Side-chain replacements in a minibinder against a bacterial pilus assembly protein

The site considered here, on a bacterial pilus assembly protein, mixes two kinds of chemistry. Aromatic and aliphatic side chains, which favor burial, lie among charged groups and loop backbone, which need water or a polar partner. A binder must accommodate both on one surface. Here an 89-residue minibinder faces the site mainly with its third helix. All structures and binding effects described below are computed, with none measured.

Target sequence: MQKTIIDSGPLIALFDGSDKYHNKVLNFIKSYKGKLITSWPVITEVSHMLDFNLQVQIDFLKWCEMGGIEVYNITQDEISNIRIMMEKYIDIPMDLANGTLMYIANKEKIKNIVSIDSDFDIYITLKKQSLNNLLKKT

Starting binder sequence: MTEEEKIEKALELVEESVDKFKEAKEKGGDNSDYLKIISDLLSKLKDIGLDDFDDDYFDFDFDFDDDDVINFLNKLFLPLADKRYPYYR

Backbone model:
Amino acid sequence: MQKTIIDSGPLIALFDGSDKYHNKVLNFIKSYKGKLITSWPVITEVSHMLDFNLQVQIDFLKWCEMGGIEVYNITQDEISNIRIMMEKYIDIPMDLANGTLMYIANKEKIKNIVSIDSDFDIYITLKKQSLNNLLKKT
Amino acid sequence: MTEEEKIEKALELVEESVDKFKEAKEKGGDNSDYLKIISDLLSKLKDIGLDDFDDDYFDFDFDFDDDDVINFLNKLFLPLADKRYPYYR
Repeated sequence: MQKTIIDSGPLIALFDGSDKYHNKVLNFIKSYKGKLITSWPVITEVSHMLDFNLQVQIDFLKWCEMGGIEVYNITQDEISNIRIMMEKYIDIPMDLANGTLMYIANKEKIKNIVSIDSDFDIYITLKKQSLNNLLKKT
Repeated sequence: MTEEEKIEKALELVEESVDKFKEAKEKGGDNSDYLKIISDLLSKLKDIGLDDFDDDYFDFDFDFDDDDVINFLNKLFLPLADKRYPYYR
């Protein structure tokens, strides 16, 4: 089964009907076959950005509960790996959410991402490649 | 029933179907169990007047897997949740 990392931008766009990327992301999700994986810092960022409507925030969490997305569990002993990566990319920069996604991609050997953020073109995995952004091929 | 009430009921039915699928999977259910859950859901959606779903999202040949079921149920949820937004602005 295909596994793909998903960033905050697409998730915000999916649940905010006024976002200019709303229809593009919705159409991607309709055709995607596989697992979408994210992290708790991404979930927190999305929920924060959806604070214009509590029911929208709740719909997002229900969608996550129903298996629309898999939330990867990161333990305390993994924080140092993320911190070191954020230090490497201090000039870009790499925020905590992006750091967790790159960590998951490295640990789980995932090659694909869904993101609106061009910074993922710059970040490189342990295999010396940037993630393949499935949203940009359209 | 108002359009808002239909949407809320439909969302409840989708959520219940996800729960039924997870329970069937834990009990070692097979594809016939999963197809019954989906068929029952679509019948209930039709009964409340929501039958404009695109069944072409279903690729239900004999070798579909658990993730195909979850993907279908989530794809029903998203358009229904999107329709709710005009009622909460």

Every replacement is in the binder, and each mutant is compared with the parent sequence, meaning the best design up to that point.

The first mutant, N74A, shortens an asparagine that rests against the target's Trp63 and Gly68. It is predicted to bind more tightly and becomes the parent sequence. Ala74 contacts the target's Met66 instead. A methyl group probably fits this close approach better, and it spares the cost of partly burying an amide.

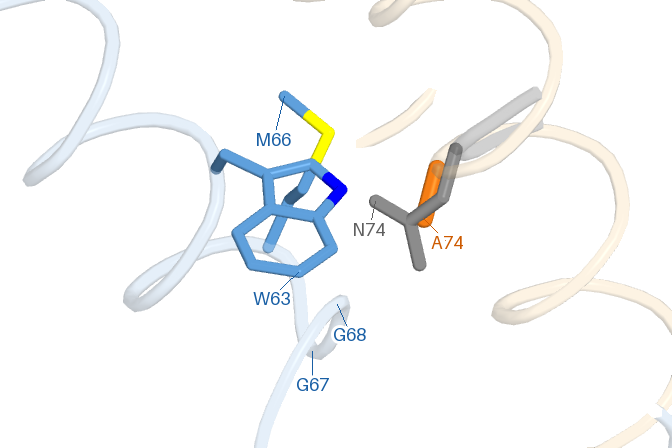
N74A beside the target's Trp63, Met66, Gly67 and Gly68, with the old side chain gray, the new one orange and target residues blue. The close-ups each come from a single predicted structure, whose polar contacts are dashed; only those that persist from model to model count as bonds in the text.

In the first helix, E15I replaces a glutamate that lies against the target's Lys62 and forms a salt bridge with it. Predicted binding is essentially unchanged, and Glu15 stays. The isoleucine finds no steady partner, and the binder's Ala74 loses Met66. The salt bridge seems to add little, as is common for exposed ion pairs.

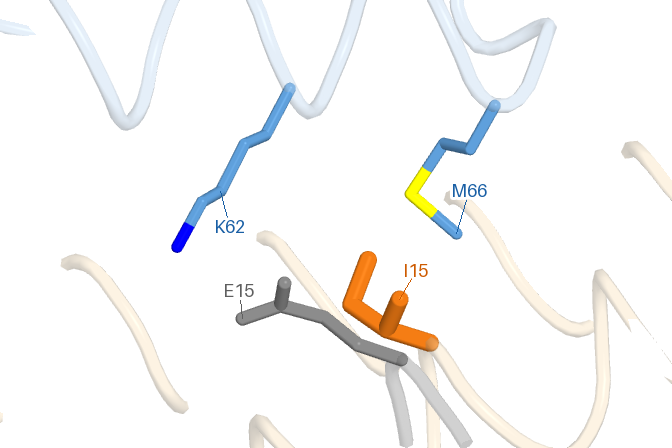
E15I with the target's Lys62 and Met66.

Y57F removes the hydroxyl from a loop tyrosine that only grazes the target's Lys30. The replacement is computed to be neutral and is not kept. Phe57 makes no lasting contact with the target, so the hydroxyl appears dispensable.

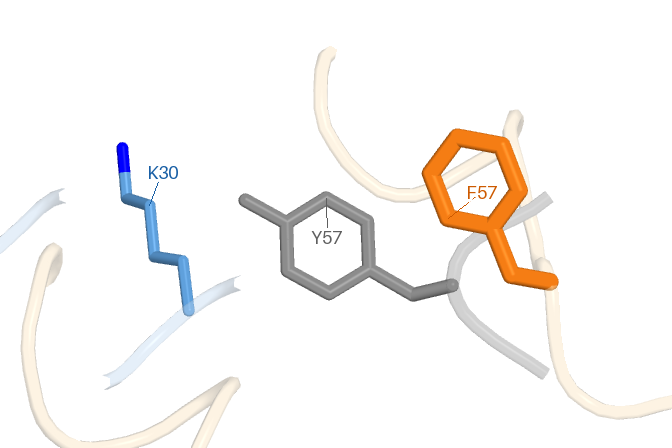
Y57F near the target's Lys30.

Tyr85 touches the target's Val56 and hydrogen-bonds to its Asp59. The mutant Y85W is neither a better nor a poorer predicted binder, and tyrosine is retained. The indole spreads across the target's Asp16, Gly17, Ser18, Phe52 and Val56 but gives up the hydrogen bond. Wider coverage may merely offset that loss.

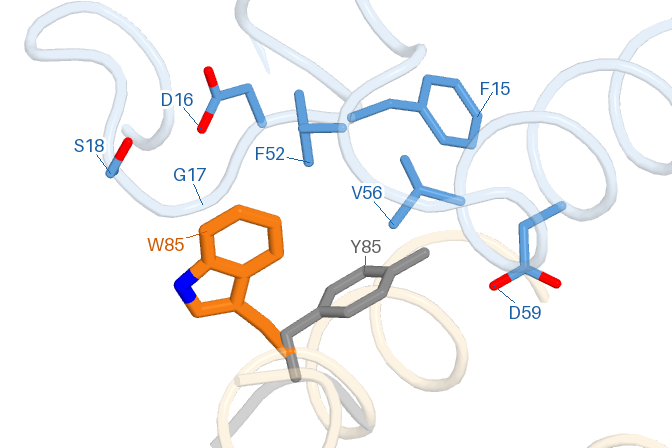
Y85W among target residues including Asp16, Gly17, Ser18, Phe52, Val56 and Asp59.

A81L enlarges an alanine that scarcely reaches the target's Asp59. This is predicted to strengthen binding, and the mutant becomes the parent sequence. Leu81 lies against both Phe15 and Asp59 of the target, while the binder's Phe77 trades Asp59 for Lys62. The leucine probably fills space beside the Phe15 ring that alanine leaves empty.

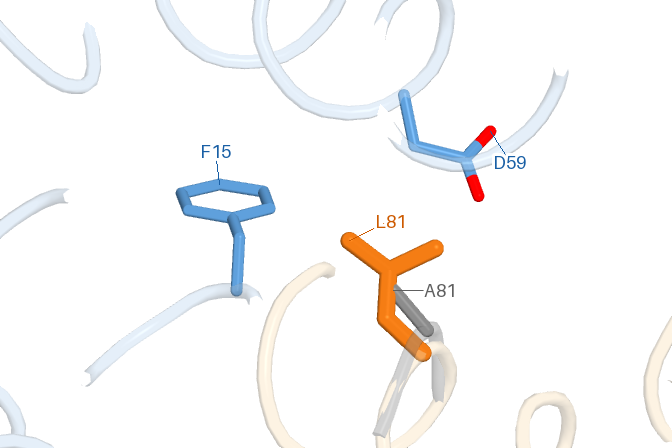
A81L with the target's Phe15 and Asp59.

Leu78 sits in a hydrophobic cluster formed by the target's Leu14, Phe15, Leu26, Ile29 and Trp63. With L78F, the binder is predicted to bind more weakly, so leucine remains. The ring meets the same residues, but the binder's Ala74 loses a backbone hydrogen bond to the target's Trp63, and its Tyr88 leaves the target's Gln55. Although the binder's loop gains contacts with the target's Lys30, the bulkier ring may unseat the helix.

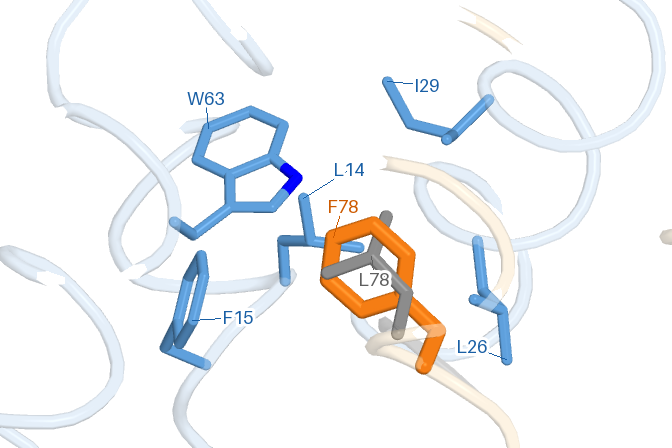
L78F amid the target's Leu14, Phe15, Leu26, Ile29 and Trp63.

K75N replaces a lysine that runs along the target's Lys30 and hydrogen-bonds to the backbone of its Tyr32. Predicted binding hardly moves, and the parent sequence stands. Asn75 keeps the Lys30 contact without the hydrogen bond, suggesting that neither the charge nor that bond is essential.

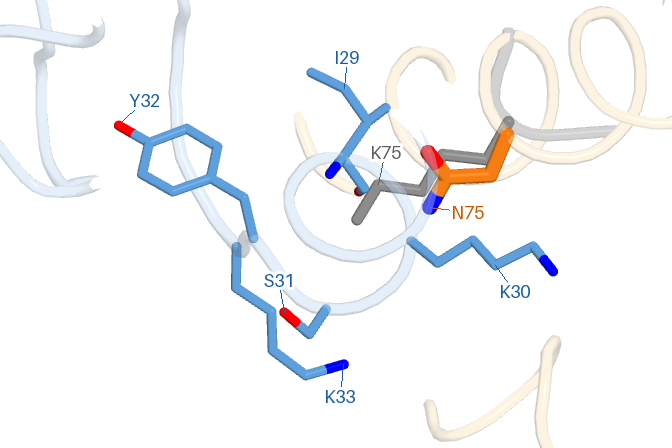
K75N beside the target's Ile29, Lys30, Ser31, Tyr32 and Lys33.

Y57A removes the whole ring of the tyrosine that brushes the target's Lys30. The computed effect is negligible, and Tyr57 is retained. Ala57 has no steady target contact. Together with Y57F, this implies that the side chain contributes little.

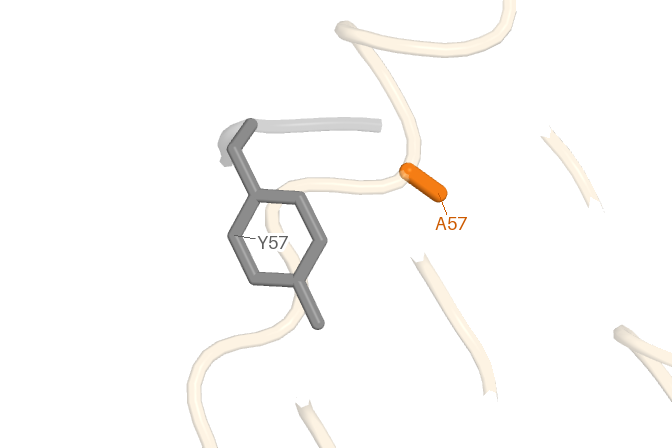
Y57A, with the old binder laid onto the new pose and no target residue close enough to draw.

D54N+I70K+L78M alters a loop aspartate at the fringe of the target's Lys30, an isoleucine against its Gly67, and the leucine in the hydrophobic cluster. The combination is computed to be unfavorable and is dropped. Asn54 has no stable partner, and Lys70 only skims the target's Met66. Met78 keeps the target's Leu14, Phe15 and Trp63 but loses Leu26 and Ile29. Poorer filling of the cluster is a plausible cause, though the replacements cannot be separated.

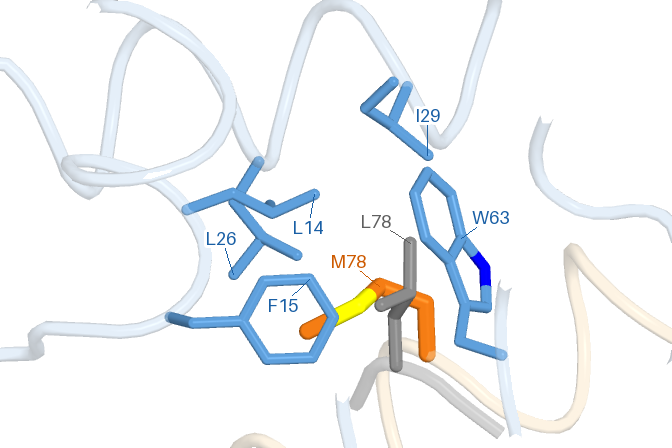
The L78M replacement with the target's Leu14, Phe15, Leu26, Ile29 and Trp63.

P79H replaces a proline in the third helix that has no steady contact with the target. The mutant is a better predicted binder and becomes the parent sequence. His79 hydrogen-bonds to the target's Lys30, and the binder's Asp82 settles against the target's Leu26. The new bond may account for the gain, but removing proline also restores a backbone NH and could let the helix sit more regularly.

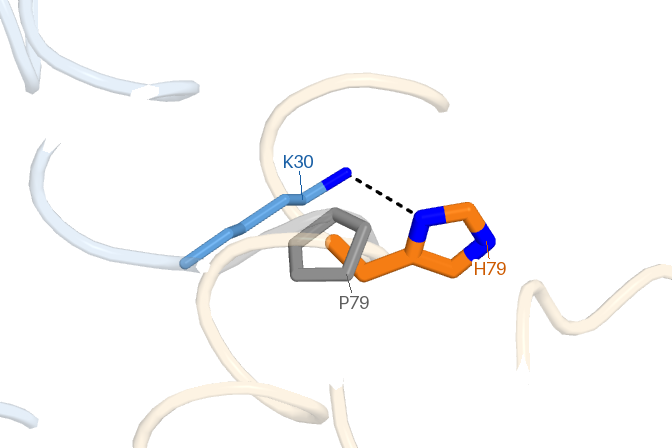
P79H with the target's Lys30.

In N71Q+L73F+K75N, the original Asn71 and Leu73 lightly touch the target's Gly34 and Met66, respectively, while Lys75 lies along its Lys30 and hydrogen-bonds to the backbone of Lys30 and Tyr32. This mutant is predicted to bind more tightly, and all three replacements are carried forward. Gln71 now bonds to the Tyr32 backbone, and the binder's Leu78 gains contact with the target's Leu26, while Phe73 and Asn75 remain marginal. The longer glutamine may take over a role of the lysine. K75N alone was neutral in an earlier parent sequence, but no replacement can be credited individually here.

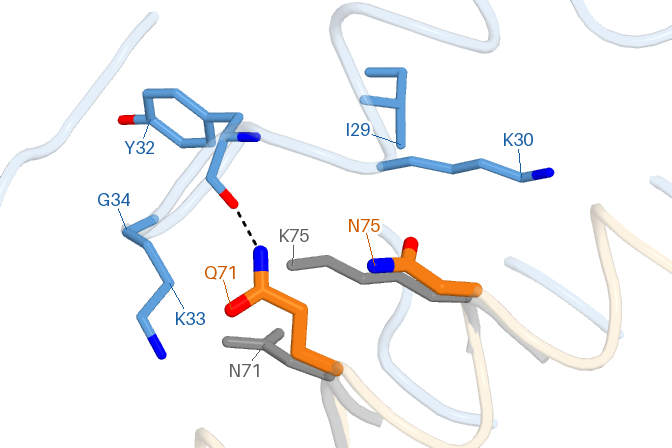
K75N and N71Q near the target's Ile29, Lys30, Tyr32, Lys33 and Gly34.

E4K+I7V+L81A changes two first-helix residues with no steady target contact, along with the leucine that meets the target's Phe15 and Asp59. It is predicted to weaken binding and is set aside. Lys4 and Val7 likewise find no partner, and Ala81 loses Phe15 and hardly reaches Asp59. Because A81L was favorable alone, its reversal is the likeliest cause.

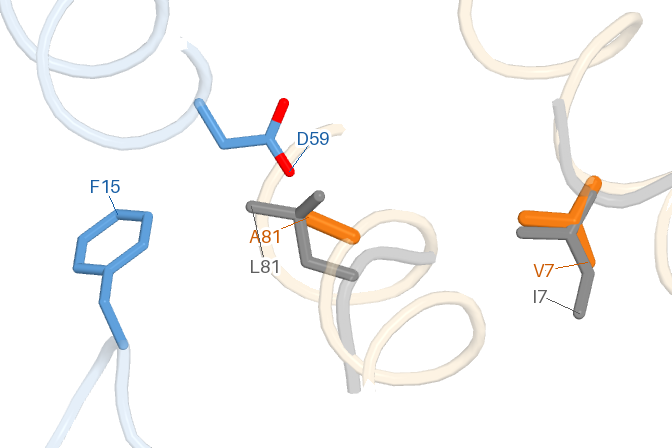
L81A and I7V, shown with the target's Phe15 and Asp59.

L81R+R84Y+P86R replaces that same leucine, an arginine salt-bridged to the target's Asp59, and a proline without a steady partner. The result is a poorer predicted binder, and the parent sequence is kept. Arg81 takes over the salt bridge, touches the target's Phe15 and hydrogen-bonds to its backbone. Arg86 bonds to the target's Asn23, while Tyr84 has no lasting contact. The new polar bonds may not repay the cost of placing a charge where leucine sat, although the other replacements could also be responsible.

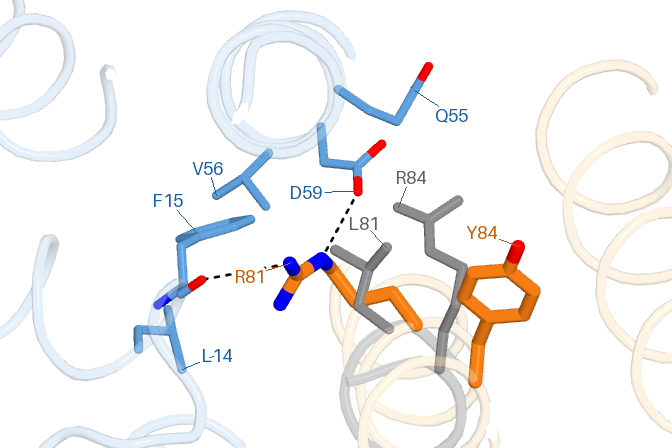
L81R and R84Y with the target's Leu14, Phe15, Gln55, Val56 and Asp59.

F73W+H79Y+D82F acts on a phenylalanine at the edge of the target's Met66, the histidine bonded to its Lys30, and an aspartate that hydrogen-bonds to its His22 and touches its Leu26. The mutant is predicted to bind far more weakly and is discarded. Trp73 stays peripheral, and Tyr79 has no steady partner. Phe82 contacts the target's Leu14, His22 and Leu26, but both hydrogen bonds are gone, and the binder's Leu78 and Leu81 lose the target's Leu26 and Phe15, respectively. Lost polar pairing and crowding may both contribute.

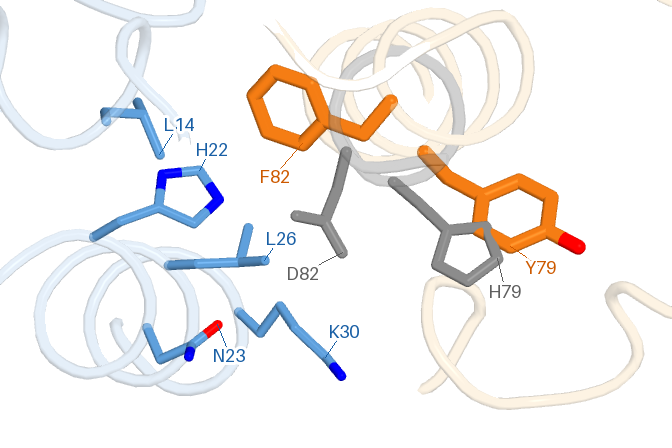
D82F and H79Y with the target's Leu14, His22, Asn23, Leu26 and Lys30.

D65E lengthens a loop aspartate that has only a faint contact with the target's Met1. Computed binding stays about the same, so Asp65 remains. The glutamate is just as peripheral, and its extra methylene apparently reaches nothing useful.

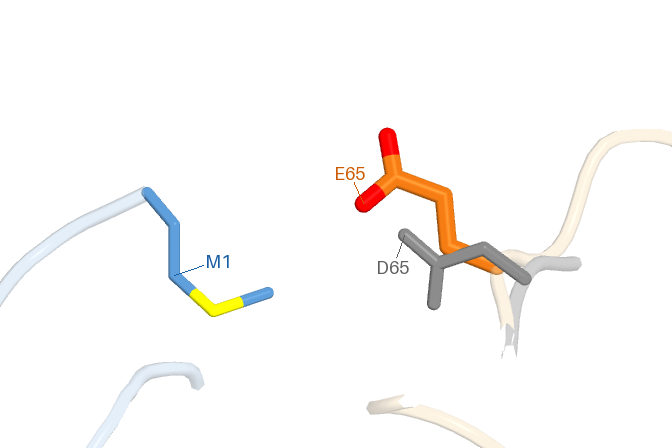
D65E near the target's Met1.

Lys22, in the first helix, just brushes the target's Glu65. Replacing it in K22N has no appreciable predicted effect, and lysine is kept. Asn22 makes no steady contact, which suggests that these opposite charges add little.

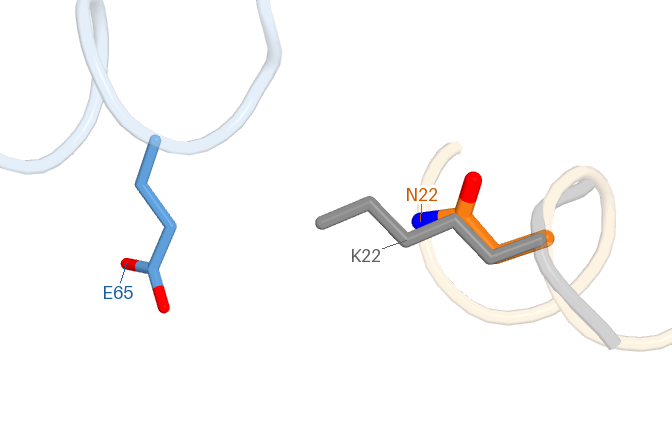
K22N near the target's Glu65.

A74W replaces the alanine that touches the target's Met66 and forms a backbone hydrogen bond with its Trp63. This is computed to be strongly unfavorable, and alanine stays. Trp74 contacts the target's Trp63 and Gly68, as the original asparagine did, while the binder's Leu78 loses the target's Ile29 and its His79 loses the bond to Lys30. The indole probably wedges the helix away from a surface with room for only a small side chain.

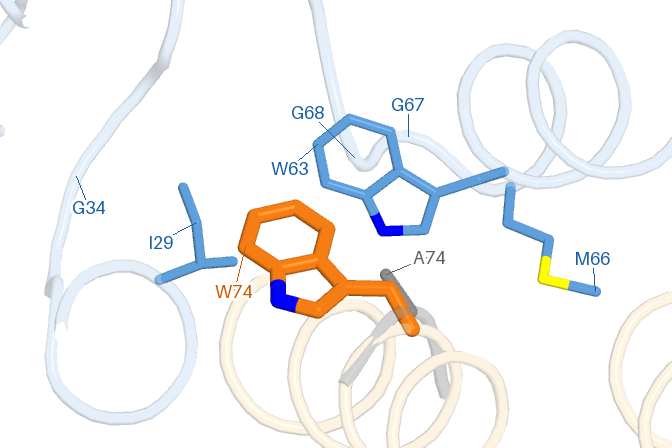
A74W among the target's Ile29, Gly34, Trp63, Met66, Gly67 and Gly68.

D82V exchanges the aspartate that bonds to the target's His22 and lies against its Leu26. The replacement is predicted to weaken binding and is not adopted. Val82 keeps Leu26 but cannot bond to His22. The binder's His79 and Leu81 also lose the target's Lys30 and Phe15, as they did in the mutant containing Phe82. The aspartate therefore seems to help position this stretch of helix.

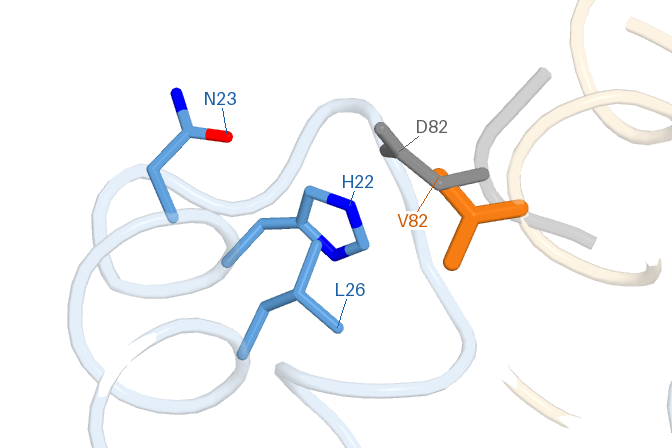
D82V with the target's His22, Asn23 and Leu26.

The best design overall is N71Q+L73F+A74-bearing only in combination with the other retained changes; in full, it is N71Q+L73F+N74A+K75N+P79H+A81L. It is predicted to bind far more tightly than the starting design, and its interface is modelled with confidence.

Final binder sequence: MTEEEKIEKALELVEESVDKFKEAKEKGGDNSDYLKIISDLLSKLKDIGLDDFDDDYFDFDFDFDDDDVIQFFANLFLHLLDKRYPYYR

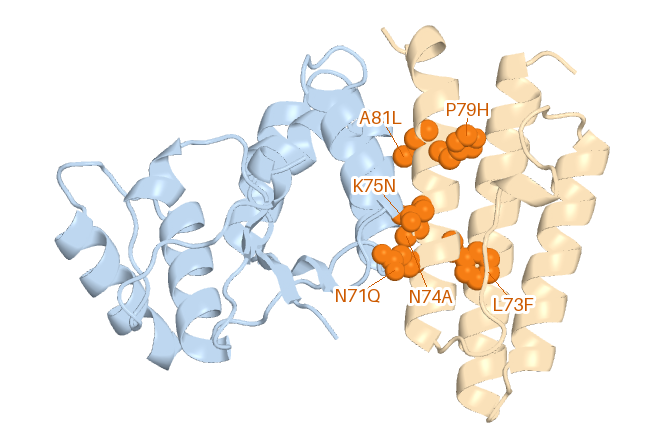
The final complex, with the target pale blue, the binder pale orange and side chains that differ from the start as orange spheres.

The predictions favor a closely fitted nonpolar face on the binder's third helix. Position 74 is best small, with alanine beside the target's Trp63 and Met66. Leucine suits position 78, in the cluster of the target's Leu14, Phe15, Leu26, Ile29 and Trp63, and also position 81, against the target's Phe15. The binder's Phe77 extends this face over the target's Asp59, Lys62, Trp63 and Met66, though it is never varied.

Around that face, the predictions favor polar side chains with specific partners: the binder's His79 with the target's Lys30, and its Asp82 with the target's His22. The bond from Gln71 to the target's Tyr32 backbone and the salt bridge from Arg84 to the target's Asp59 belong to the favored design but are not tested in isolation. Binder positions 15, 22, 57, 65, 75 and 85 tolerate the replacements tried. The changes to avoid are bulk at position 74, an aromatic ring at 78, shortening at 81, proline at 79 and a nonpolar side chain at 82. On this surface, additional contacts appear to help only when they leave the helix well seated.